# Interface mutations in a nanobody designed against SixA

SixA is a bacterial phosphohistidine phosphatase. The site considered here is built mostly from loops, with contributions from helices, and mixes charged and hydrophobic side chains.

The target sequence is: MRLYLMQHGKAKPKEVDPERNLSEEGVKEVERVAAFLEKAGIRVERIYHSGKRRAEQTAEIVAKHLGVEAKMAEGLDPLADIGIWAERLEKLDEDVMLVGHLPHLSRLANYLLSGNPDLDAVAFTFGGVVCLEREERKWRLLWAVRPEIVV

The starting nanobody is: QVQLQESGGGLVQAGDSLRLSCTTSGSTFSIIAMGWFRQAPGEEREFGASISRSGRTYYADSVKGRFTISRDNAKNTVYLQMNSLKAEDTAVYYCAALAGFGPLPNIEVLYWGQGTQVTVSS

The two are predicted to dock like this:
């Protein structure tokens, strides 16, 4: 199975927007990445997000491009226990995208790849996507993309 | 919920040193990158230094070589050692819990401290 880990796009500061919706730049970057994923033929059964506005908006943009539904799920907040999704992913055989936050996404990715959530080997950025693949309970990094390399 | 409490600010002379501390509440300190920001009167808050969960550091050019960020996970505390202080270092210094680690603008602040005043007289 393939797992797509996406950090939400750039968001407005709380002082400007208490809900921290995506900034104009954040929307444009997420749209660009979503269009790239669509053109590349990326397919997922579901997109999950944390429920925070910035993650929800990011997930909805990608969902529109990929022709799937986005759904809120527990365990995707910035400081969430990585065990929640590590356990769920053991039971999943379908391709999914998780739209979330740091440090959670980084800790989850490093845990799946190495057993050490503190390895700090996989760099995320706003609107970036990291693709992991599980084969026979072993995880590998396949690729990562960032808005600045996608035109 | 994370609460951040700065201490160690005050009035010093140019050329002096000062050490700021920031203690966190809660059990999540060891999984968070930490940073120090500052805001001079009439200016926007600016990045000063950051330290990753694993102890890697990054500094703004204006403070590189003069300031040192460090952390003690056993005490849930991050420090800013400020040497060779200048009048232009006068600001409110804010501790921050960071979502990630890297160069600006890729740093998202999860939580801010209340700030501590540093005043450098010439």
């Amino acid at each position: 199975m393939r797992l797509y880990l996406m950090q939400h796009g750039k968001a407005k500061p709380k002082e400007v927007d208490p809900e921290r919706n995506l900034s104009e730049e954040g929307v444009k970057e997420v749209e660009r990445v979503a269009a790239f994923l669509e053109k590349a033929g990326i397919r997922v059964e579901r997109i999950y997000h944390s429920g925070k506005r910035r993650a929800e908006q990011t997930a909805e943009i990608v969902a529109k491009h990929l022709g799937v539904e986005a759904k809120m799920a527990e365990g995707l907040d910035p400081l969430a226990d990585i065990g929640i999704w590590a356990e769920r992913l053991e039971k999943l055989d379908e391709d999914v995208m998780l739209v979330g936050h740091l440090p959670h996404l980084s800790r989850l990715a490093n845990y799946l790849l190495s057993g050490n959530p503190d390895l700090d080997a996989v760099a995320f950025t706003f609107g970036g996507v990291v693709c992991l693949e599980r084969e026979e309970r072993k995880w590998r990094l396949l690729w990562a993309v960032r808005p600045e390399i996608v035109v | 919920q994370v609460q951040l409490q700065e201490s160690g600010g005050g009035l010093v002379q140019a050329g002096d040193s000062l050490r700021l501390s920031c203690t966190t509440s809660g059990s999540t300190f060891s999984i968070i990158a930490m940073g120090w920001f500052r805001q001079a009167p009439g200016e926007e808050r600016e990045f000063g230094a950051s330290i990753s969960r694993s102890g890697r550091t990054y500094y703004a050019d204006s403070v590189k070589g003069r300031f040192t960020i460090s952390r003690d996970n056993a005490k849930n505390t991050v420090y800013l050692q400020m040497n060779s202080l200048k009048a232009e270092d006068t600001a409110v210094y804010y501790c921050a819990a960071l979502a990630g680690f890297g160069p600006l603008p890729n740093i998202e602040v999860l939580y801010w401290g209340q700030g501590t005043q540093v005043t450098v007289s010439s």

Binding effects and structures are predicted by computation, and none comes from experiment. Residues are numbered sequentially along each chain, without an antibody numbering scheme.

Initially, the nanobody's first binding loop, CDR1, rests on SixA Leu79 and Arg107, while CDR2 pairs with SixA Asp118 and Asp120. CDR3 reaches the target's His8, Arg20, Arg54, Pro78, Leu102 and Phe126. Each variant is made from the best design so far and compared with it.

## p.Phe101Tyr + p.Pro105Asp

In CDR3, Phe101, which lacks a steady target contact, acquires a hydroxyl, and Pro105, which grazes SixA Phe126, becomes acidic. The result is a predicted gain, and both mutations are carried forward. Tyr101 brushes SixA Asp120, while Asp105 still grazes Phe126. Such marginal contacts do not explain the improvement.

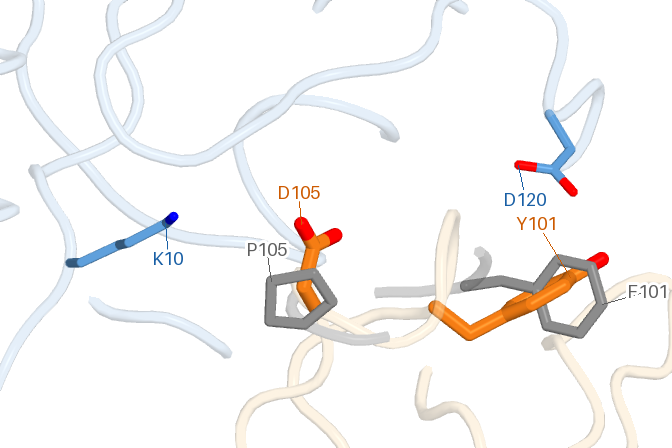
Close-up of p.Phe101Tyr + p.Pro105Asp, with old side chains gray, new ones orange, and SixA Lys10 and Asp120 blue. These views use one predicted model apiece and draw its polar contacts as dashes; only those that persist from model to model count as bonds in the text.

## p.Ile32Asn + p.Ala99Met

Binder Ile32, lightly touching SixA Leu79, turns polar, and binder Ala99, resting against SixA Leu102, grows longer. This brings a large predicted loss, and the variant is discarded. No reliable binding arrangement emerges; methionine may crowd Leu102, or asparagine may suit the hydrophobic Leu79 poorly.

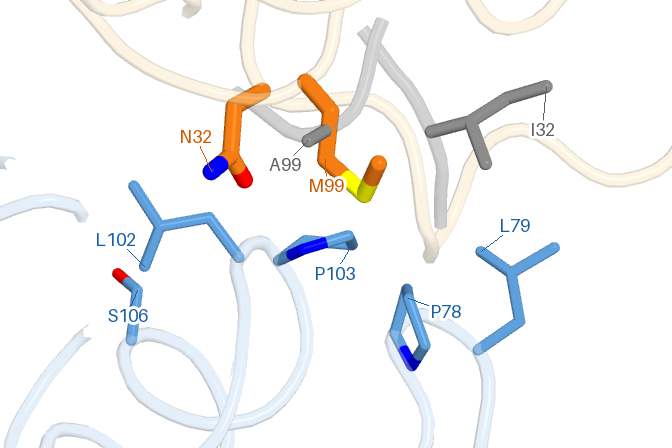
Mutations p.Ile32Asn + p.Ala99Met with SixA Pro78, Leu79 and Leu102.

## p.Glu108Arg + p.Leu110Asp

This variant reverses the charge of CDR3 Glu108 and makes nearby Leu110 acidic. Glu108 forms salt bridges with SixA Arg20 and Arg54, hydrogen-bonds to His8 and lies against Phe126, while Leu110 covers SixA Pro78 and Leu79. The pair is computed to be strongly unfavorable and is dropped. The new contacts are uncertain, but repulsion between arginines and lost hydrophobic packing are both plausible.

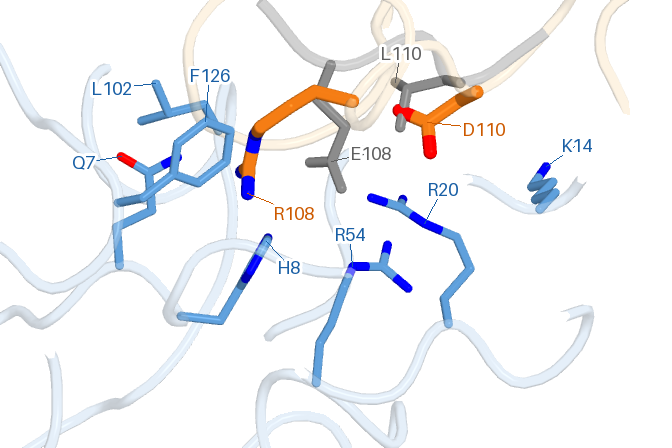
Mutations p.Glu108Arg + p.Leu110Asp overlaid on the earlier pose, with SixA His8, Arg20 and Arg54.

## p.Ile31Gln + p.Ala99Leu + p.Asp105Trp

Glutamine replaces binder Ile31, which leans on SixA Arg107, and bulkier residues replace binder Ala99 and Asp105, which meet the target's Leu102 and skim its Phe126, respectively. The variant is far inferior by the score and is not kept. Its placement is unresolved, although a second loss involving an enlarged residue 99 suggests limited room there.

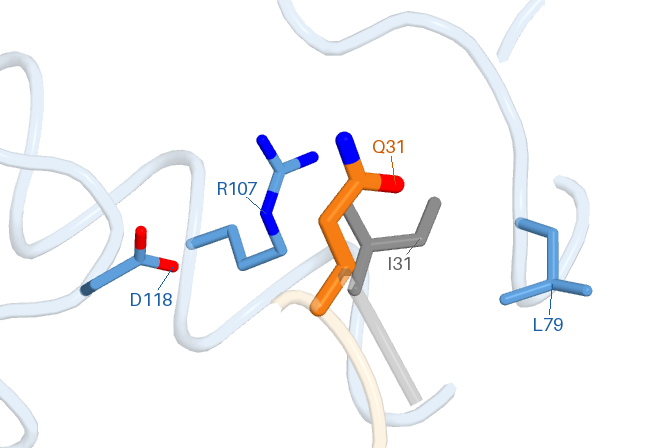
Mutation p.Ile31Gln with SixA Leu79, Arg107 and Asp118.

## p.Arg53Lys + p.Ala99Val

Lysine replaces CDR2 Arg53, which bridges to SixA Asp118, hydrogen-bonds to the Pro117 backbone and presses against the like-charged Arg107. Valine replaces binder Ala99 beside SixA Leu102. A large predicted loss leaves the best design so far unchanged. The complex cannot be modelled with confidence; even valine may be too bulky, though lysine could also contribute.

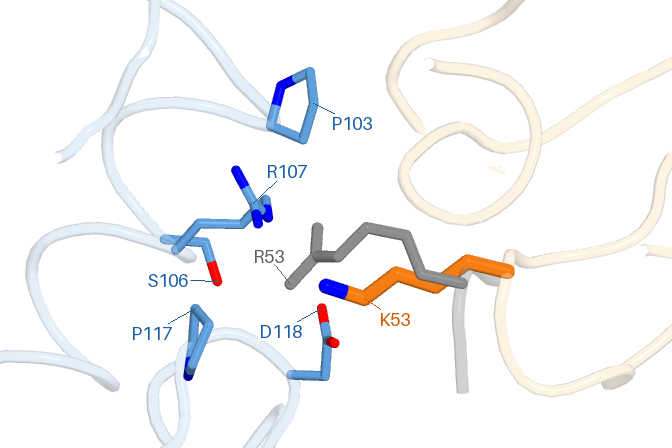
Mutation p.Arg53Lys with SixA Arg107, Pro117 and Asp118.

## p.Ser54Tyr + p.Gly100Asp + p.Ile107Lys

A ring and two charges are introduced at binder Ser54, Gly100 and Ile107, which lightly contact SixA Asp120, Leu102 and Phe126, respectively. The combination is computed to be highly unfavorable and is set aside. No dependable pose results, but placing charges beside hydrophobic residues may be costly.

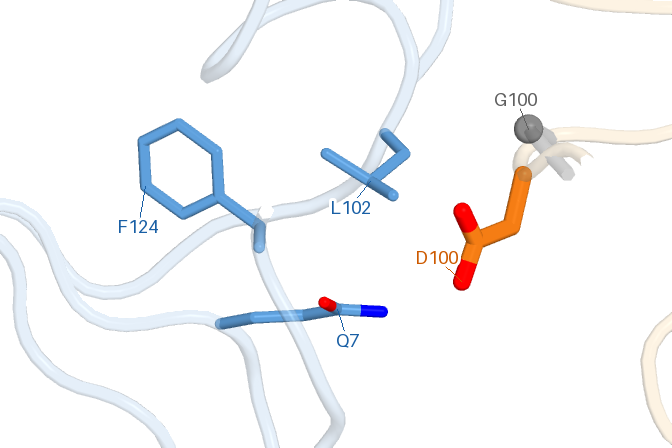
Mutation p.Gly100Asp overlaid on the earlier pose, with SixA Gln7, Leu102 and Phe124.

## p.Tyr101Leu + p.Leu110Arg

Binder Tyr101, just reaching SixA Asp120, loses its ring, and binder Leu110, seated on SixA Pro78 and Leu79, becomes basic. The predicted loss is large, so neither mutation is retained. The geometry is uncertain, but arginine, like aspartate earlier, probably matches that nonpolar patch poorly.

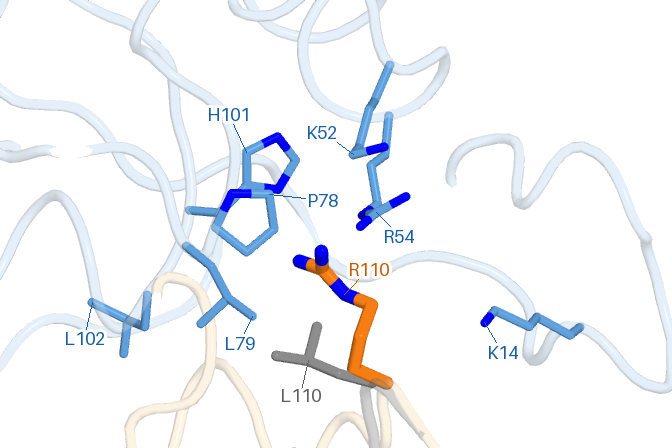
Mutation p.Leu110Arg overlaid on the earlier pose, with SixA Lys14, Arg54, Pro78 and Leu79.

## p.Ile32Leu + p.Glu108Asp

Binder Ile32, at the edge of SixA Leu79, changes its branching, and binder Glu108, engaging SixA His8, Arg20, Arg54 and Phe126, is shortened. The variant is about equivalent by the score and is not adopted. Leu32 still grazes Leu79, Asp108 keeps every partner except Arg54, and binder Tyr111 now meets Leu79. Conserved chemistry apparently preserves most of the interface.

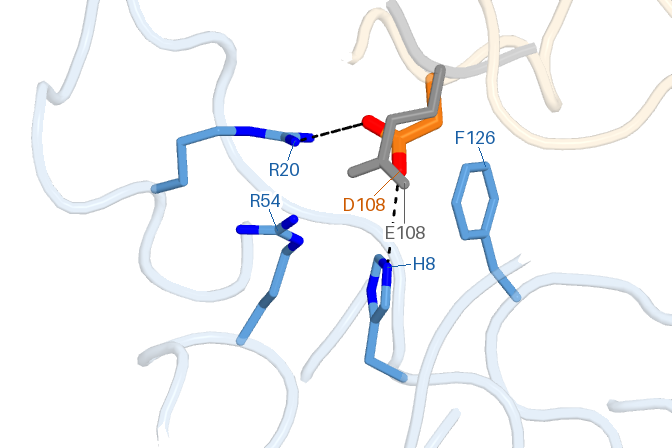
Mutation p.Glu108Asp with SixA His8, Arg20, Arg54 and Phe126.

## p.Arg53Trp + p.Arg56Ser + p.Asp105Lys

CDR2 gives up Arg53, which contacts SixA Arg107, Pro117 and Asp118, and Arg56, which brushes SixA Asp120. Binder Asp105, grazing SixA Phe126, reverses its charge. These mutations are computed to be unfavorable and are discarded. Their contacts cannot be assigned reliably, but removing both positive charges near the target's aspartates may matter.

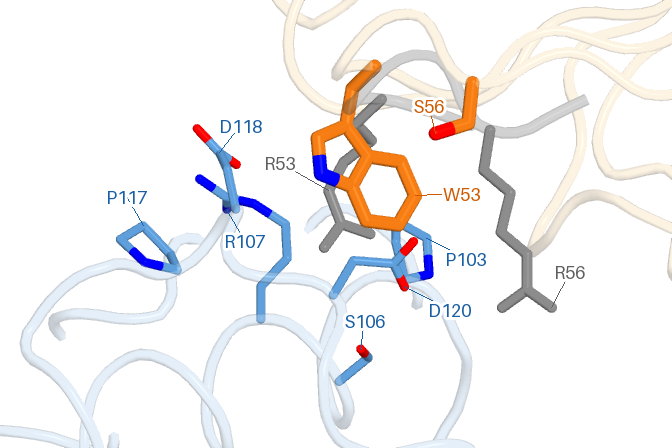
Mutations p.Arg53Trp + p.Arg56Ser with SixA Arg107, Asp118 and Asp120.

## p.Asn106Gln + p.Leu110Ala

CDR3 Asn106, which hydrogen-bonds to the backbone of SixA Phe124 and rests on Phe126, is lengthened. Binder Leu110, over SixA Pro78 and Leu79, is trimmed. Markedly inferior by the score, the variant is dropped. It has no trustworthy pose; glutamine may misalign the hydrogen bond, or alanine may leave the patch uncovered.

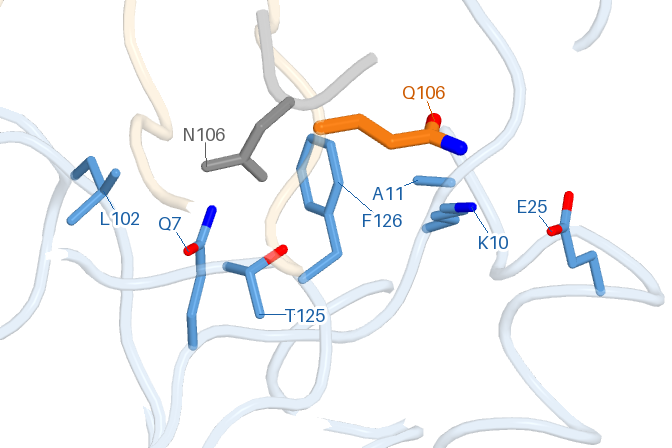
Mutation p.Asn106Gln overlaid on the earlier pose, with SixA Thr125 and Phe126.

## p.Arg53Ser + p.Pro103Asp + p.Glu108Asp

Serine replaces binder Arg53, which contacts SixA Arg107, Pro117 and Asp118. Aspartate replaces both binder Pro103, which has no stable partner, and Glu108, which engages SixA His8, Arg20, Arg54 and Phe126. A predicted gain makes this the best design so far.

Neither Ser53 nor Asp103 contacts the target steadily, and Asp108 keeps Arg20 and Phe126. Elsewhere, binder Arg56 gains a salt bridge with SixA Asp120, and binder Tyr101 meets SixA Ala123 and hydrogen-bonds to the Val122 backbone. Binder Ala99 loses its packing against SixA Leu102. Relieving repulsion at Arg107 with a small residue may let the loops settle, although no mutation's effect is isolated.

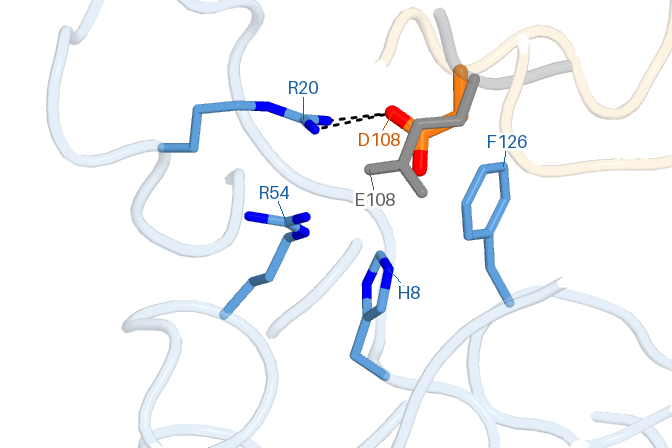
Mutation p.Glu108Asp alongside SixA His8, Arg20, Arg54 and Phe126.

## p.Ile31Phe + p.Arg56Gln + p.Leu110Phe

Phenylalanine replaces binder Ile31, against SixA Arg107, and binder Leu110, which rests on SixA Pro78 and hydrogen-bonds through its backbone to Lys14. Binder Arg56, paired with SixA Asp120, becomes neutral. The outcome is a large predicted loss, and the variant is rejected. With its placement uncertain, crowding by the rings and loss of the salt bridge are both possible causes.

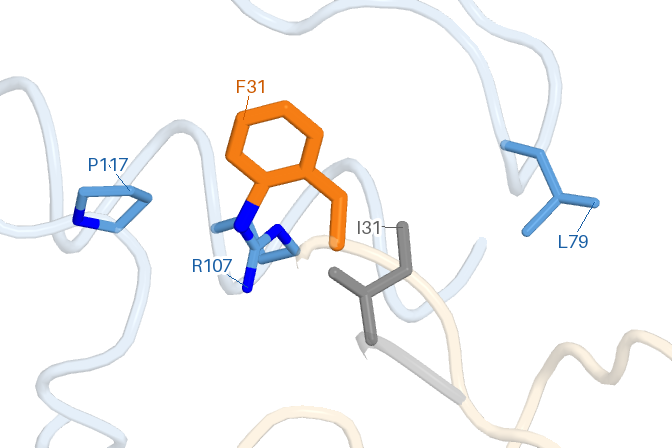
Mutation p.Ile31Phe with SixA Leu79, Arg107 and Pro117.

## p.Gly100Val + p.Tyr101Phe + p.Ile107Val

Valine replaces CDR3 Gly100 and Ile107, which skim SixA Leu102 and Phe126, respectively. The hydroxyl is removed from binder Tyr101, which now nestles against SixA Leu102, Ala123 and Phe124 and hydrogen-bonds to the Val122 and Phe124 backbone. This set is computed to be strongly unfavorable and is not kept. No convincing arrangement is found; the hydroxyl may anchor the loop, or glycine may permit its shape.

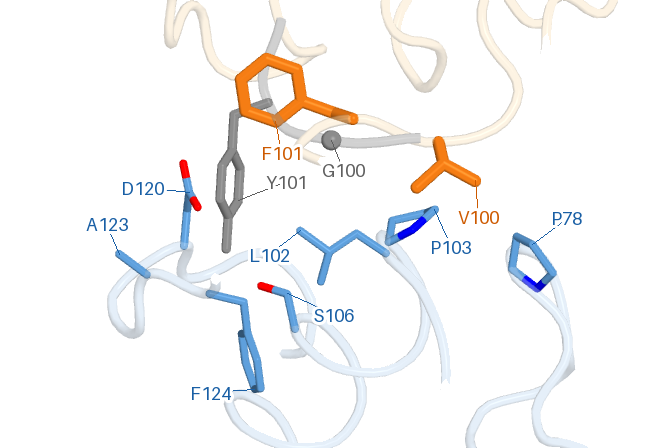
Mutations p.Gly100Val + p.Tyr101Phe with SixA Leu102, Ala123 and Phe124.

## p.Arg56Leu + p.Ile107Phe

Binder Arg56, salt-bridged to SixA Asp120, becomes hydrophobic, and binder Ile107, in slight contact with SixA Phe126, becomes aromatic. By the score the variant is far inferior, and it is abandoned. Its contacts are unresolved. Every replacement of Arg56 accompanies a loss, suggesting that its charge helps, although none is tested alone.

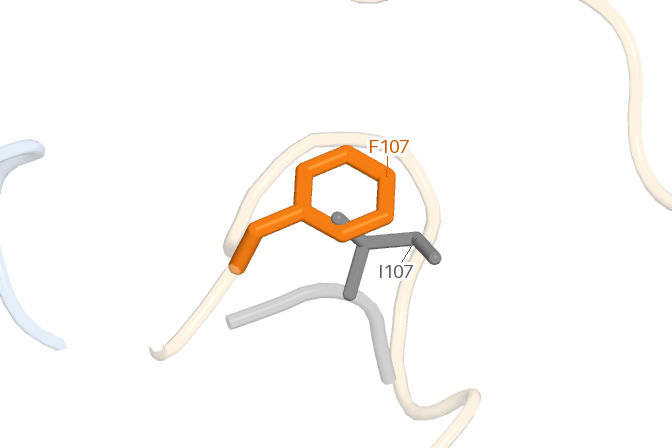
Mutation p.Ile107Phe, with no target residue close enough to be drawn.

## p.Thr28Asn + p.Ile32Leu

Asparagine and leucine replace CDR1 Thr28 and Ile32, both now lying against SixA Leu79. The pair is computed to be favorable and is retained. Both new residues still meet Leu79, so the contacts do not explain the gain, though a subtly better fit is possible.

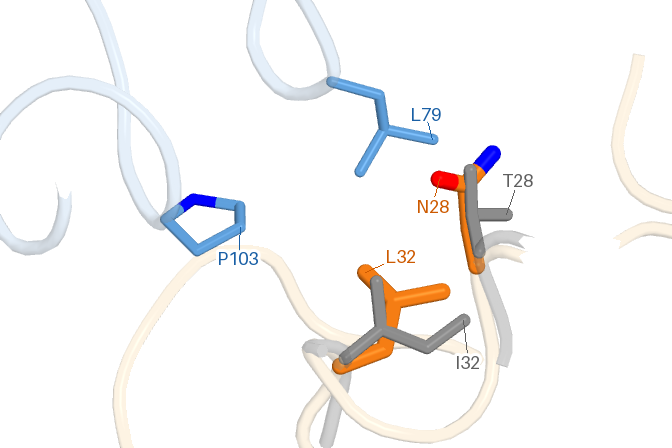
Mutations p.Thr28Asn + p.Ile32Leu with SixA Leu79 and Pro103.

## The accumulated mutations

The best design overall carries p.Thr28Asn + p.Ile32Leu + p.Arg53Ser + p.Phe101Tyr + p.Pro103Asp + p.Pro105Asp + p.Glu108Asp. It is far superior to the start by the score, and its interface is predicted with confidence.

Its sequence is: QVQLQESGGGLVQAGDSLRLSCTTSGSNFSILAMGWFRQAPGEEREFGASISSSGRTYYADSVKGRFTISRDNAKNTVYLQMNSLKAEDTAVYYCAALAGYGDLDNIDVLYWGQGTQVTVSS

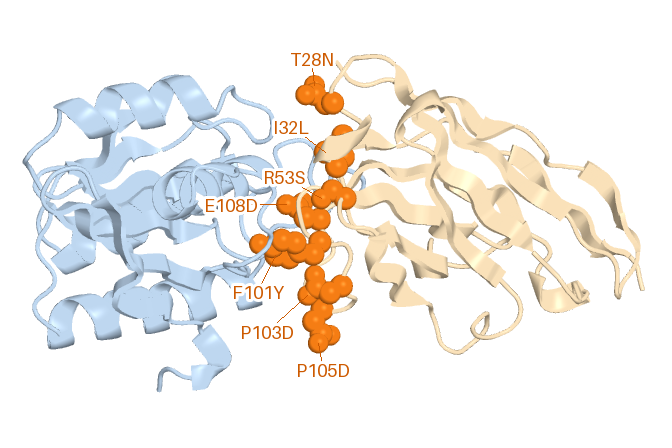
The final complex, with SixA pale blue, the nanobody pale orange, and side chains differing from the start as orange spheres.

The predictions favor a CDR3 that combines hydrogen bonding, an acid and compact hydrophobic packing. Binder Tyr101 lies against SixA Leu102, Ala123 and Phe124 while hydrogen-bonding to the target's Ser106 and backbone. Aspartate or glutamate at binder position 108 complements SixA His8 and Arg20, and leucine at 110 covers SixA Pro78. Binder Asn106 meets SixA Thr125 and Phe126, and framework Trp112 engages SixA Glu15.

In CDR1, the predictions favor aliphatic residues at 31 and 32, which join Asn28 around SixA Leu79. In CDR2, they favor Ser54 and Arg56 facing SixA Asp120, with a small neutral residue at 53. They disfavor variants that enlarge binder positions 99 or 100, make 108 positive, or replace Arg56, Tyr101, Ile107 or Leu110. Because mutations are always tested in combination, each positional preference remains an inference.